Side-chain changes in a minibinder against methylmalonyl-CoA epimerase

The binder covered a surface made mostly of β-strands on a methylmalonyl-CoA epimerase from a Chloroflexota bacterium, where aromatic side chains lay among charged ones. All structures and binding effects described here were predicted from computer models, and none was measured.

Target sequence: MKVEKVDHISIAVRDLEAAVERWQAMLGLQVARRYRDEEGEKINVAQFQVGETIIELMEPTSPDSEVQKFLDRRGEGIMLLSLRVEDCKQALQELQGKGAVVIDQEPRRFGEARFGFVHPKSFNGVLLELISGT

Starting binder sequence: QRERNVEVYSRVQERAVEQNMSTREIAQALYDALSEEDRAAYKIKNKDEFVELALLYSKSFFRHGGEAGFLAFLDALKKAN

Computed backbone of the complex, before any changes:
Amino acid sequence: MKVEKVDHISIAVRDLEAAVERWQAMLGLQVARRYRDEEGEKINVAQFQVGETIIELMEPTSPDSEVQKFLDRRGEGIMLLSLRVEDCKQALQELQGKGAVVIDQEPRRFGEARFGFVHPKSFNGVLLELISGT
Amino acid sequence: QRERNVEVYSRVQERAVEQNMSTREIAQALYDALSEEDRAAYKIKNKDEFVELALLYSKSFFRHGGEAGFLAFLDALKKAN
């Protein structure tokens, strides 16, 4: 596979507005994009553009959110590292052939986008997402 | 046309940051900000359909480079219709 870039880093936080204020004040960053995803992932999001990489802060809006489950288990912190690859399905198959524990053997689909997760056991405790087709 | 769509995205995103808009509200505002000429060029049939498709493709749309995601979404609408 060819890893093209770090697409985004997702950080679980308990209080989005407090976190945004801290990151802006401490690093001189400005929020580039913001949205509330009440119907899908049940999160509020603020994104910073840092070169070609997006740093996104996520707070849950429901106990059903995967972000809430992460907070309950791990506290605040980096929840996800997302890598852009040319072909997500091929990349997941290649990782599985190398002995990685692939969560999504068949990529999840969003329009042209394909994405899938690899279990943290295979990457030093890091939840890895591979994404293509964006 | 491309420059117009980038400007549409930029204006709506500035408002979304200021007003903490939902994905649904952002999609609605993007539809409203597109001209009738551009809506026709991308074969956008109506607001409800545009919004539901934007929400269906939200990960590609909202998480991947912002304006590039919006332009890719518009191109996908044109090809599907």

The binder's first two helices and their connecting loop lay along target residues V31 to E39. Its fourth helix and the following loop reached the target's F110, F115 and the acidic E41, E56 and E129. Each variant was compared with the baseline, the best design up to that point.

1. For this binder, H64→Y was predicted to hinder binding. In the loop after helix 4, histidine had hydrogen-bonded to target D7 and rested against I131 and T134. Tyrosine kept I131 and reached H8, but gave up D7 and T134, suggesting that the larger ring fitted this partly polar site less well.

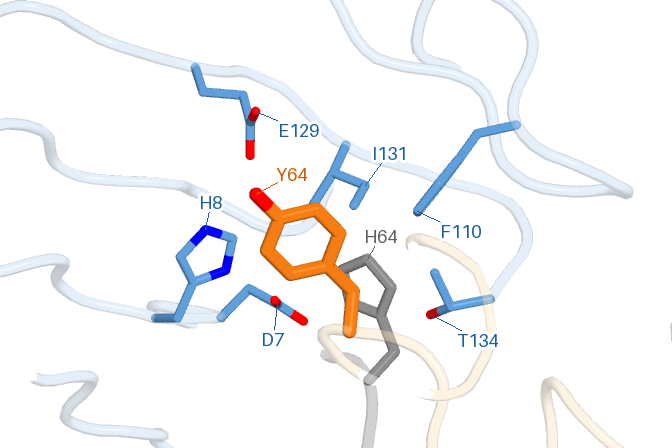
H64→Y near target D7, H8 and I131, with the old side chain gray, the new one orange and target residues blue. Each close-up shows one of several predicted models, with close polar atoms joined by dashes; the text counts only contacts that most of the models share.

2. With M21→F, the binder was expected to bind about as tightly. This loop residue met target R36 through a hydrogen bond between backbones, which phenylalanine preserved. The side chain apparently mattered little, and methionine was kept.

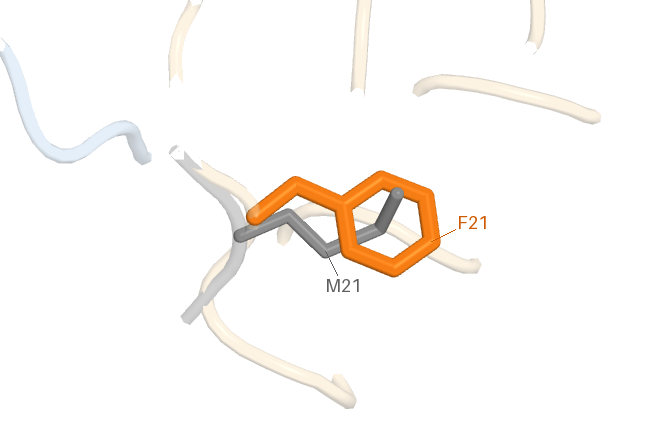
M21→F, with no target residue near enough to be drawn.

3. With A16→I in place, predicted binding fell sharply. Alanine in helix 1 had only grazed target R34, and the variant could not be placed reliably on the target. A branched side chain may have crowded the site, but there were no dependable contacts to confirm this.

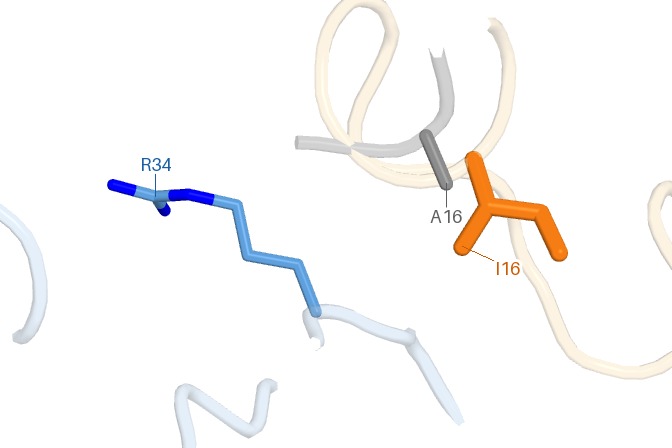
A16→I beside target R34.

4. Together, K59→R and A68→N were predicted to help binding greatly, and the variant became the baseline. In helix 4, lysine had formed a salt bridge with target E129 and lain against F110 and F115. Arginine bridged E41 as well as E129 and lay against F115 and F117, as suits a broad, flat, charged group between acids and rings. Binder Q13 also gained a hydrogen bond to the backbone of target R34. Position 68, in helix 5, made no lasting contact before or after, so arginine was the likelier cause, although neither mutation was tested alone.

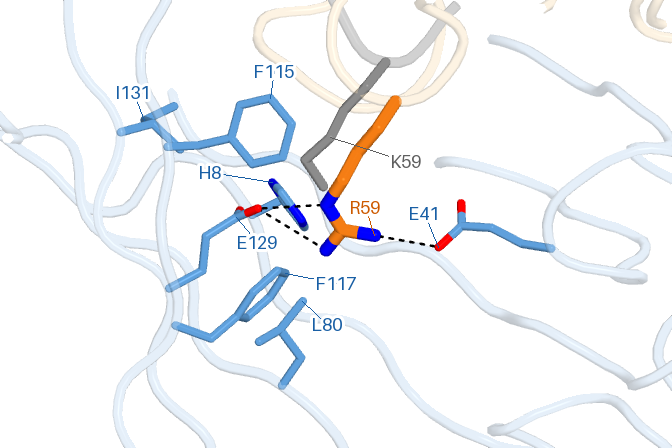
K59→R among target E41, F115, F117 and E129.

5. With R63→I, the binder was expected to bind far less tightly. This helix 4 arginine had formed salt bridges with target E41 and E56 and a hydrogen bond with S10. Isoleucine retained only the contact with Y35, and binder R59 lost its bridge to E129. The acidic site evidently needed more than a hydrocarbon side chain.

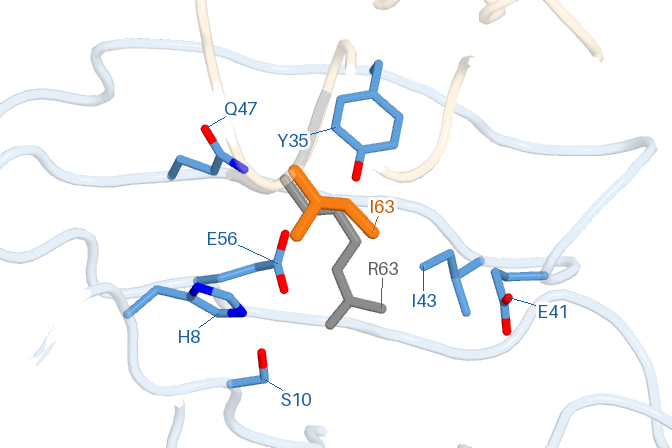
R63→I near target S10, Y35, E41 and E56.

6. With A76→E in place, modelled binding fell. Alanine in helix 5 had sat against target F110, whereas glutamate touched G111 and hydrogen-bonded to its backbone. Meanwhile, binder R59 lost target F115, F117 and E129. The new bond probably did not repay that disturbance.

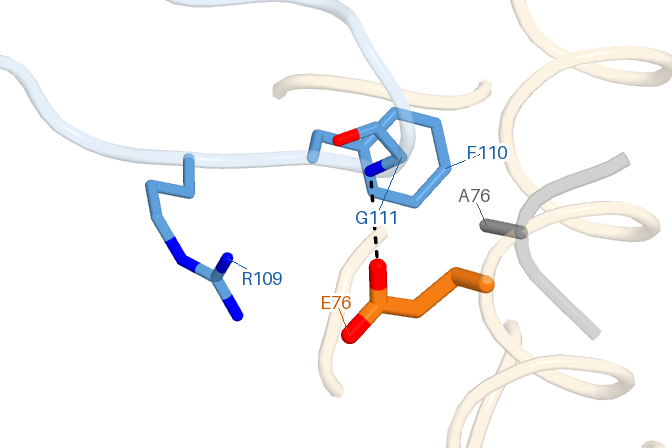
A76→E beside target R109, F110 and G111.

7. For this binder, T23→H was predicted to hinder binding severely. At the start of helix 2, threonine had nestled against target Y35 and D37 while its backbone bonded to that of R36. The variant had no dependable bound arrangement, perhaps because a ring could not fit so near the strand.

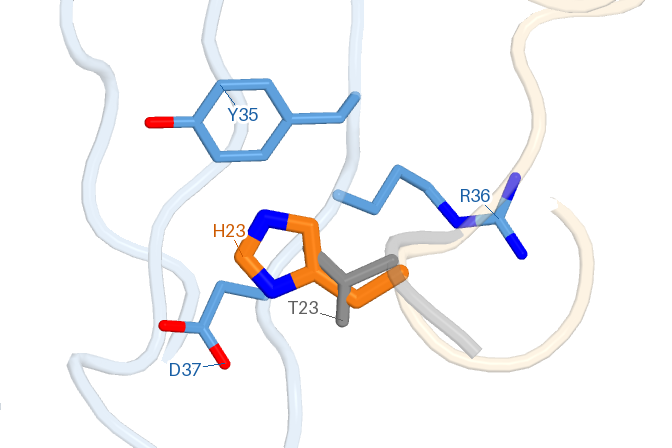
T23→H beside target Y35, R36 and D37.

8. With A16→S and S22→I, the binder was expected to bind much less tightly. Alanine in helix 1 and serine in the following loop had only brushed target R34 and R36, respectively. The model found no convincing placement for the variant. Such light contacts did not explain the loss, and the two mutations' effects could not be separated.

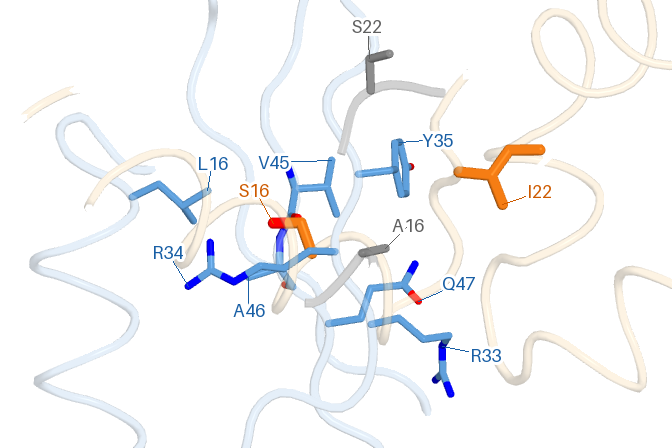
The A16→S and S22→I variant laid onto the earlier design's pose, with target residues including R33, R34 and Y35.

9. With G65→W in place, predicted binding dropped steeply. The backbone of this loop glycine had hydrogen-bonded to target D7. Tryptophan lost that bond and leaned on T134, while binder Y9 and Q13 lost contacts in helix 1. Glycine permits backbone angles that other residues resist, and the loop may have depended on them.

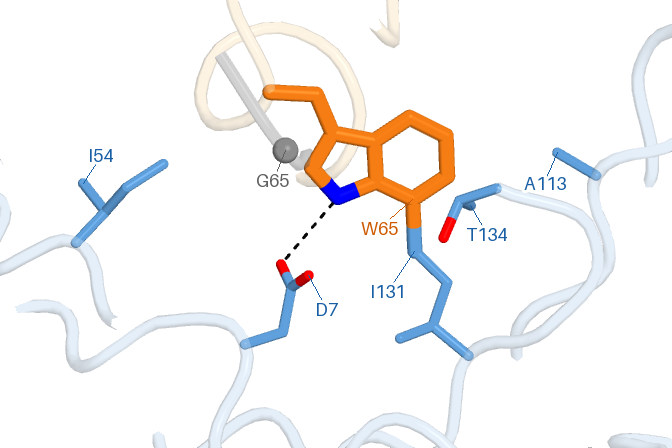
G65→W near target D7, I131 and T134.

10. For this binder, R59→F was predicted to hinder binding strongly. Phenylalanine still touched target F115, but lost F117 and could not form the salt bridges to E41 and E129. Since lysine and arginine had each paired with E129, positive charge seemed important here despite the aromatic surroundings.

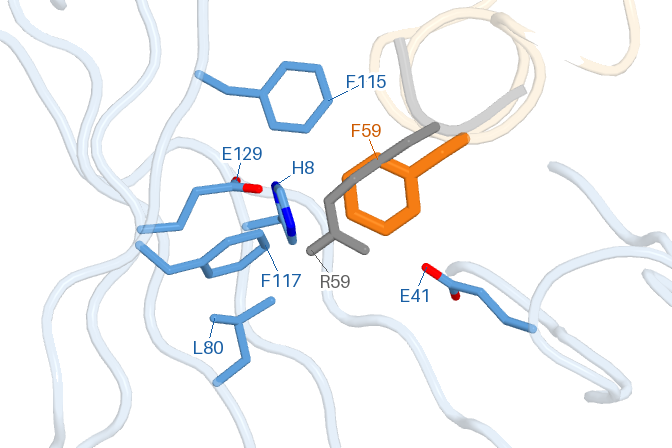
R59→F among target E41, F115, F117 and E129.

11. With T23→A, the binder was expected to bind more tightly, and this variant became the baseline. Alanine gave up threonine's contacts with target Y35 and D37 but kept the backbone bond to R36, and binder N20 regained contact with target R34. Considered alongside the histidine variant, this suggested that a small side chain let the backbones meet more comfortably.

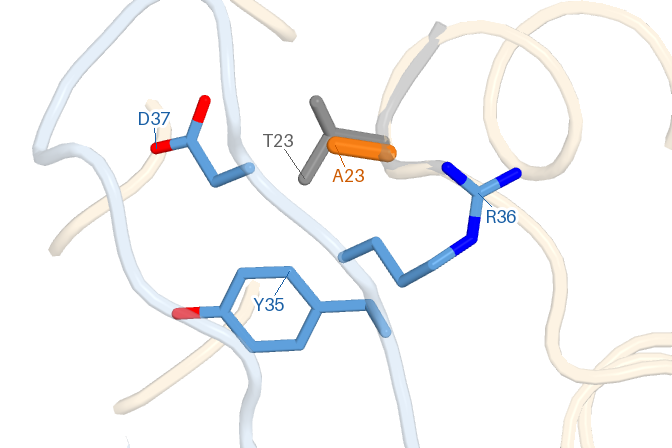
T23→A beside target Y35, R36 and D37.

12. With R63→F in place, computed binding fell markedly. Phenylalanine lay against target Y35 and made a backbone hydrogen bond to Q47, but arginine's polar links to H8, S10, E41 and E56 disappeared. Like isoleucine, it offered the target's acids no countercharge, which probably explained the result.

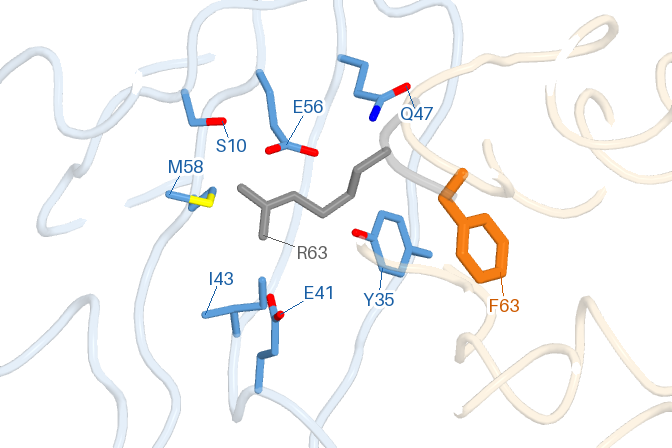
R63→F near target S10, Y35, E41, Q47 and E56.

13. Together, Y57→F and R59→F were predicted to hinder binding greatly. In helix 4, position 57 still touched target F110 without its hydroxyl. F59 retained target F115 and F117, but the salt bridges to E41 and E129 were gone. R59→F alone had been similarly costly on an earlier baseline, so it could account for the loss, leaving the effect of Y57→F uncertain.

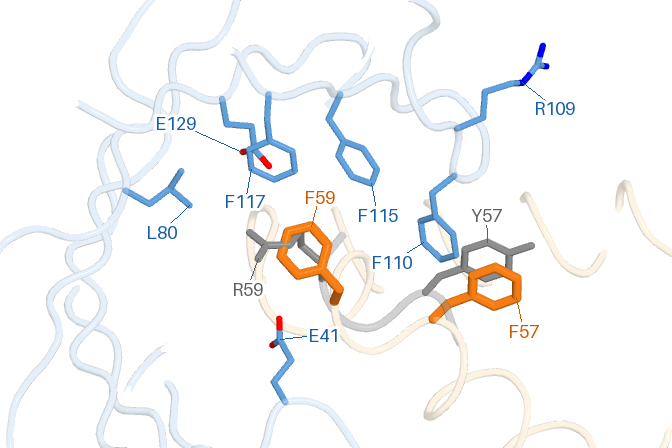
Y57→F and R59→F near target E41, F110, F115, F117 and E129.

14. With Q13→N and R63→M, the binder was expected to bind less tightly. In helix 1, the shorter asparagine bonded to the backbone of target A32 instead of R34 and left R33. Methionine touched target E56 but made none of arginine's salt bridges or hydrogen bonds. The decline agreed with the other uncharged replacements at 63, though it was smaller and could not be assigned to either mutation.

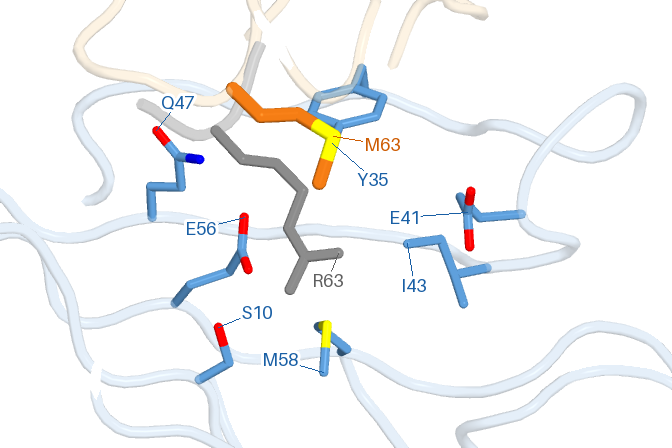
R63→M near target S10, Y35, E41 and E56.

15. With S60→P in place, predicted binding rose, and the variant became the baseline. Serine in helix 4 had scarcely reached target A113 and F115, whereas proline settled against F110 and F115. Binder N20 also gained a hydrogen bond to target R34. Proline often disrupts helices, but here its compact, nonpolar ring apparently suited the aromatic patch.

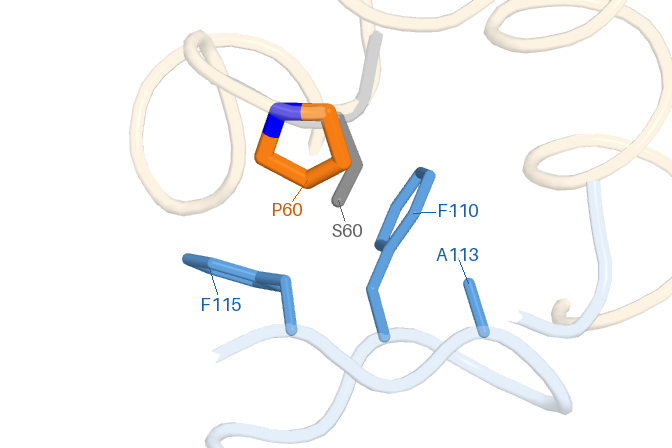
S60→P beside target F110, A113 and F115.

16. For this binder, Q13→W combined with H64→F was predicted to hinder binding. Tryptophan spread over target R33, R34 and Y35 but lost glutamine's bond to the R34 backbone. Phenylalanine added target H8 and T134 to its neighbors but lost the bond that histidine now made to E129. Binder P60 also left target F110. Broader packing seemed a poor exchange for hydrogen bonds, although either mutation might have been responsible.

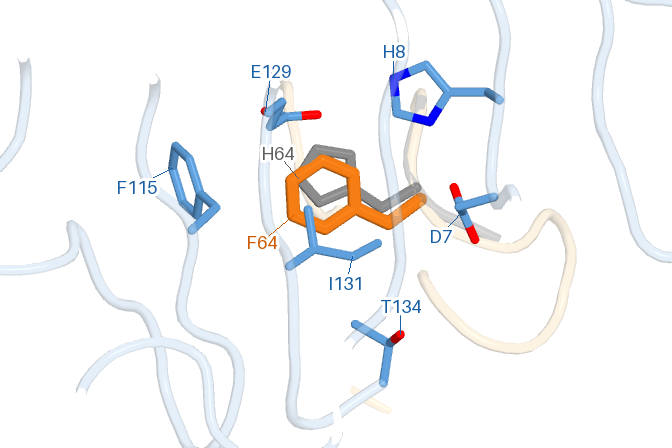
H64→F among target H8, F115, E129, I131 and T134.

The best design overall was variant 15, which carried T23→A, K59→R, S60→P and A68→N. Its interface was modelled with confidence, and it was predicted to bind far more tightly than the starting binder.

Final binder sequence: QRERNVEVYSRVQERAVEQNMSAREIAQALYDALSEEDRAAYKIKNKDEFVELALLYSRPFFRHGGENGFLAFLDALKKAN

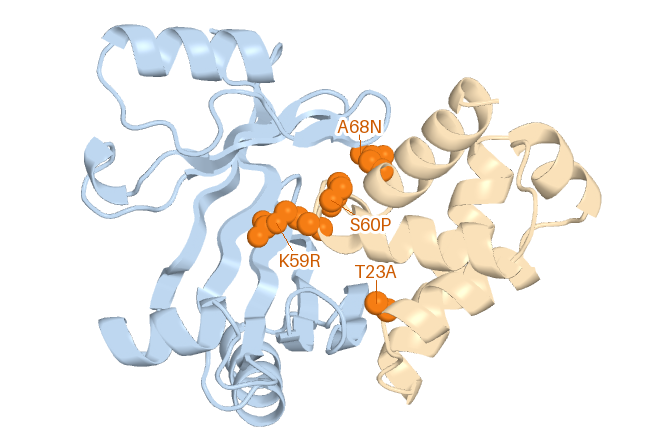
The final complex, with the target pale blue, the binder pale orange and side chains that differ from the start as orange spheres.

Against this target, the predictions favored long, positively charged side chains at binder positions 59 and 63, with R59 spanning target E41 and E129 and R63 spanning E41 and E56. Beside them, they favored a compact proline at 60 against target F110 and F115, a hydrogen-bonding histidine at 64, and glycine at 65 near target D7. At the other end, binder residues 20, 21 and 23 held target R36 through backbone hydrogen bonds, and alanine was the best residue tried at 23. Glutamine at 13 bonded to the target's R34 backbone, although its value was never isolated.

The predictions argued against uncharged replacements for either arginine, bulk at 16, 23 or 65, larger rings at 64, and glutamate at 76 beside target F110.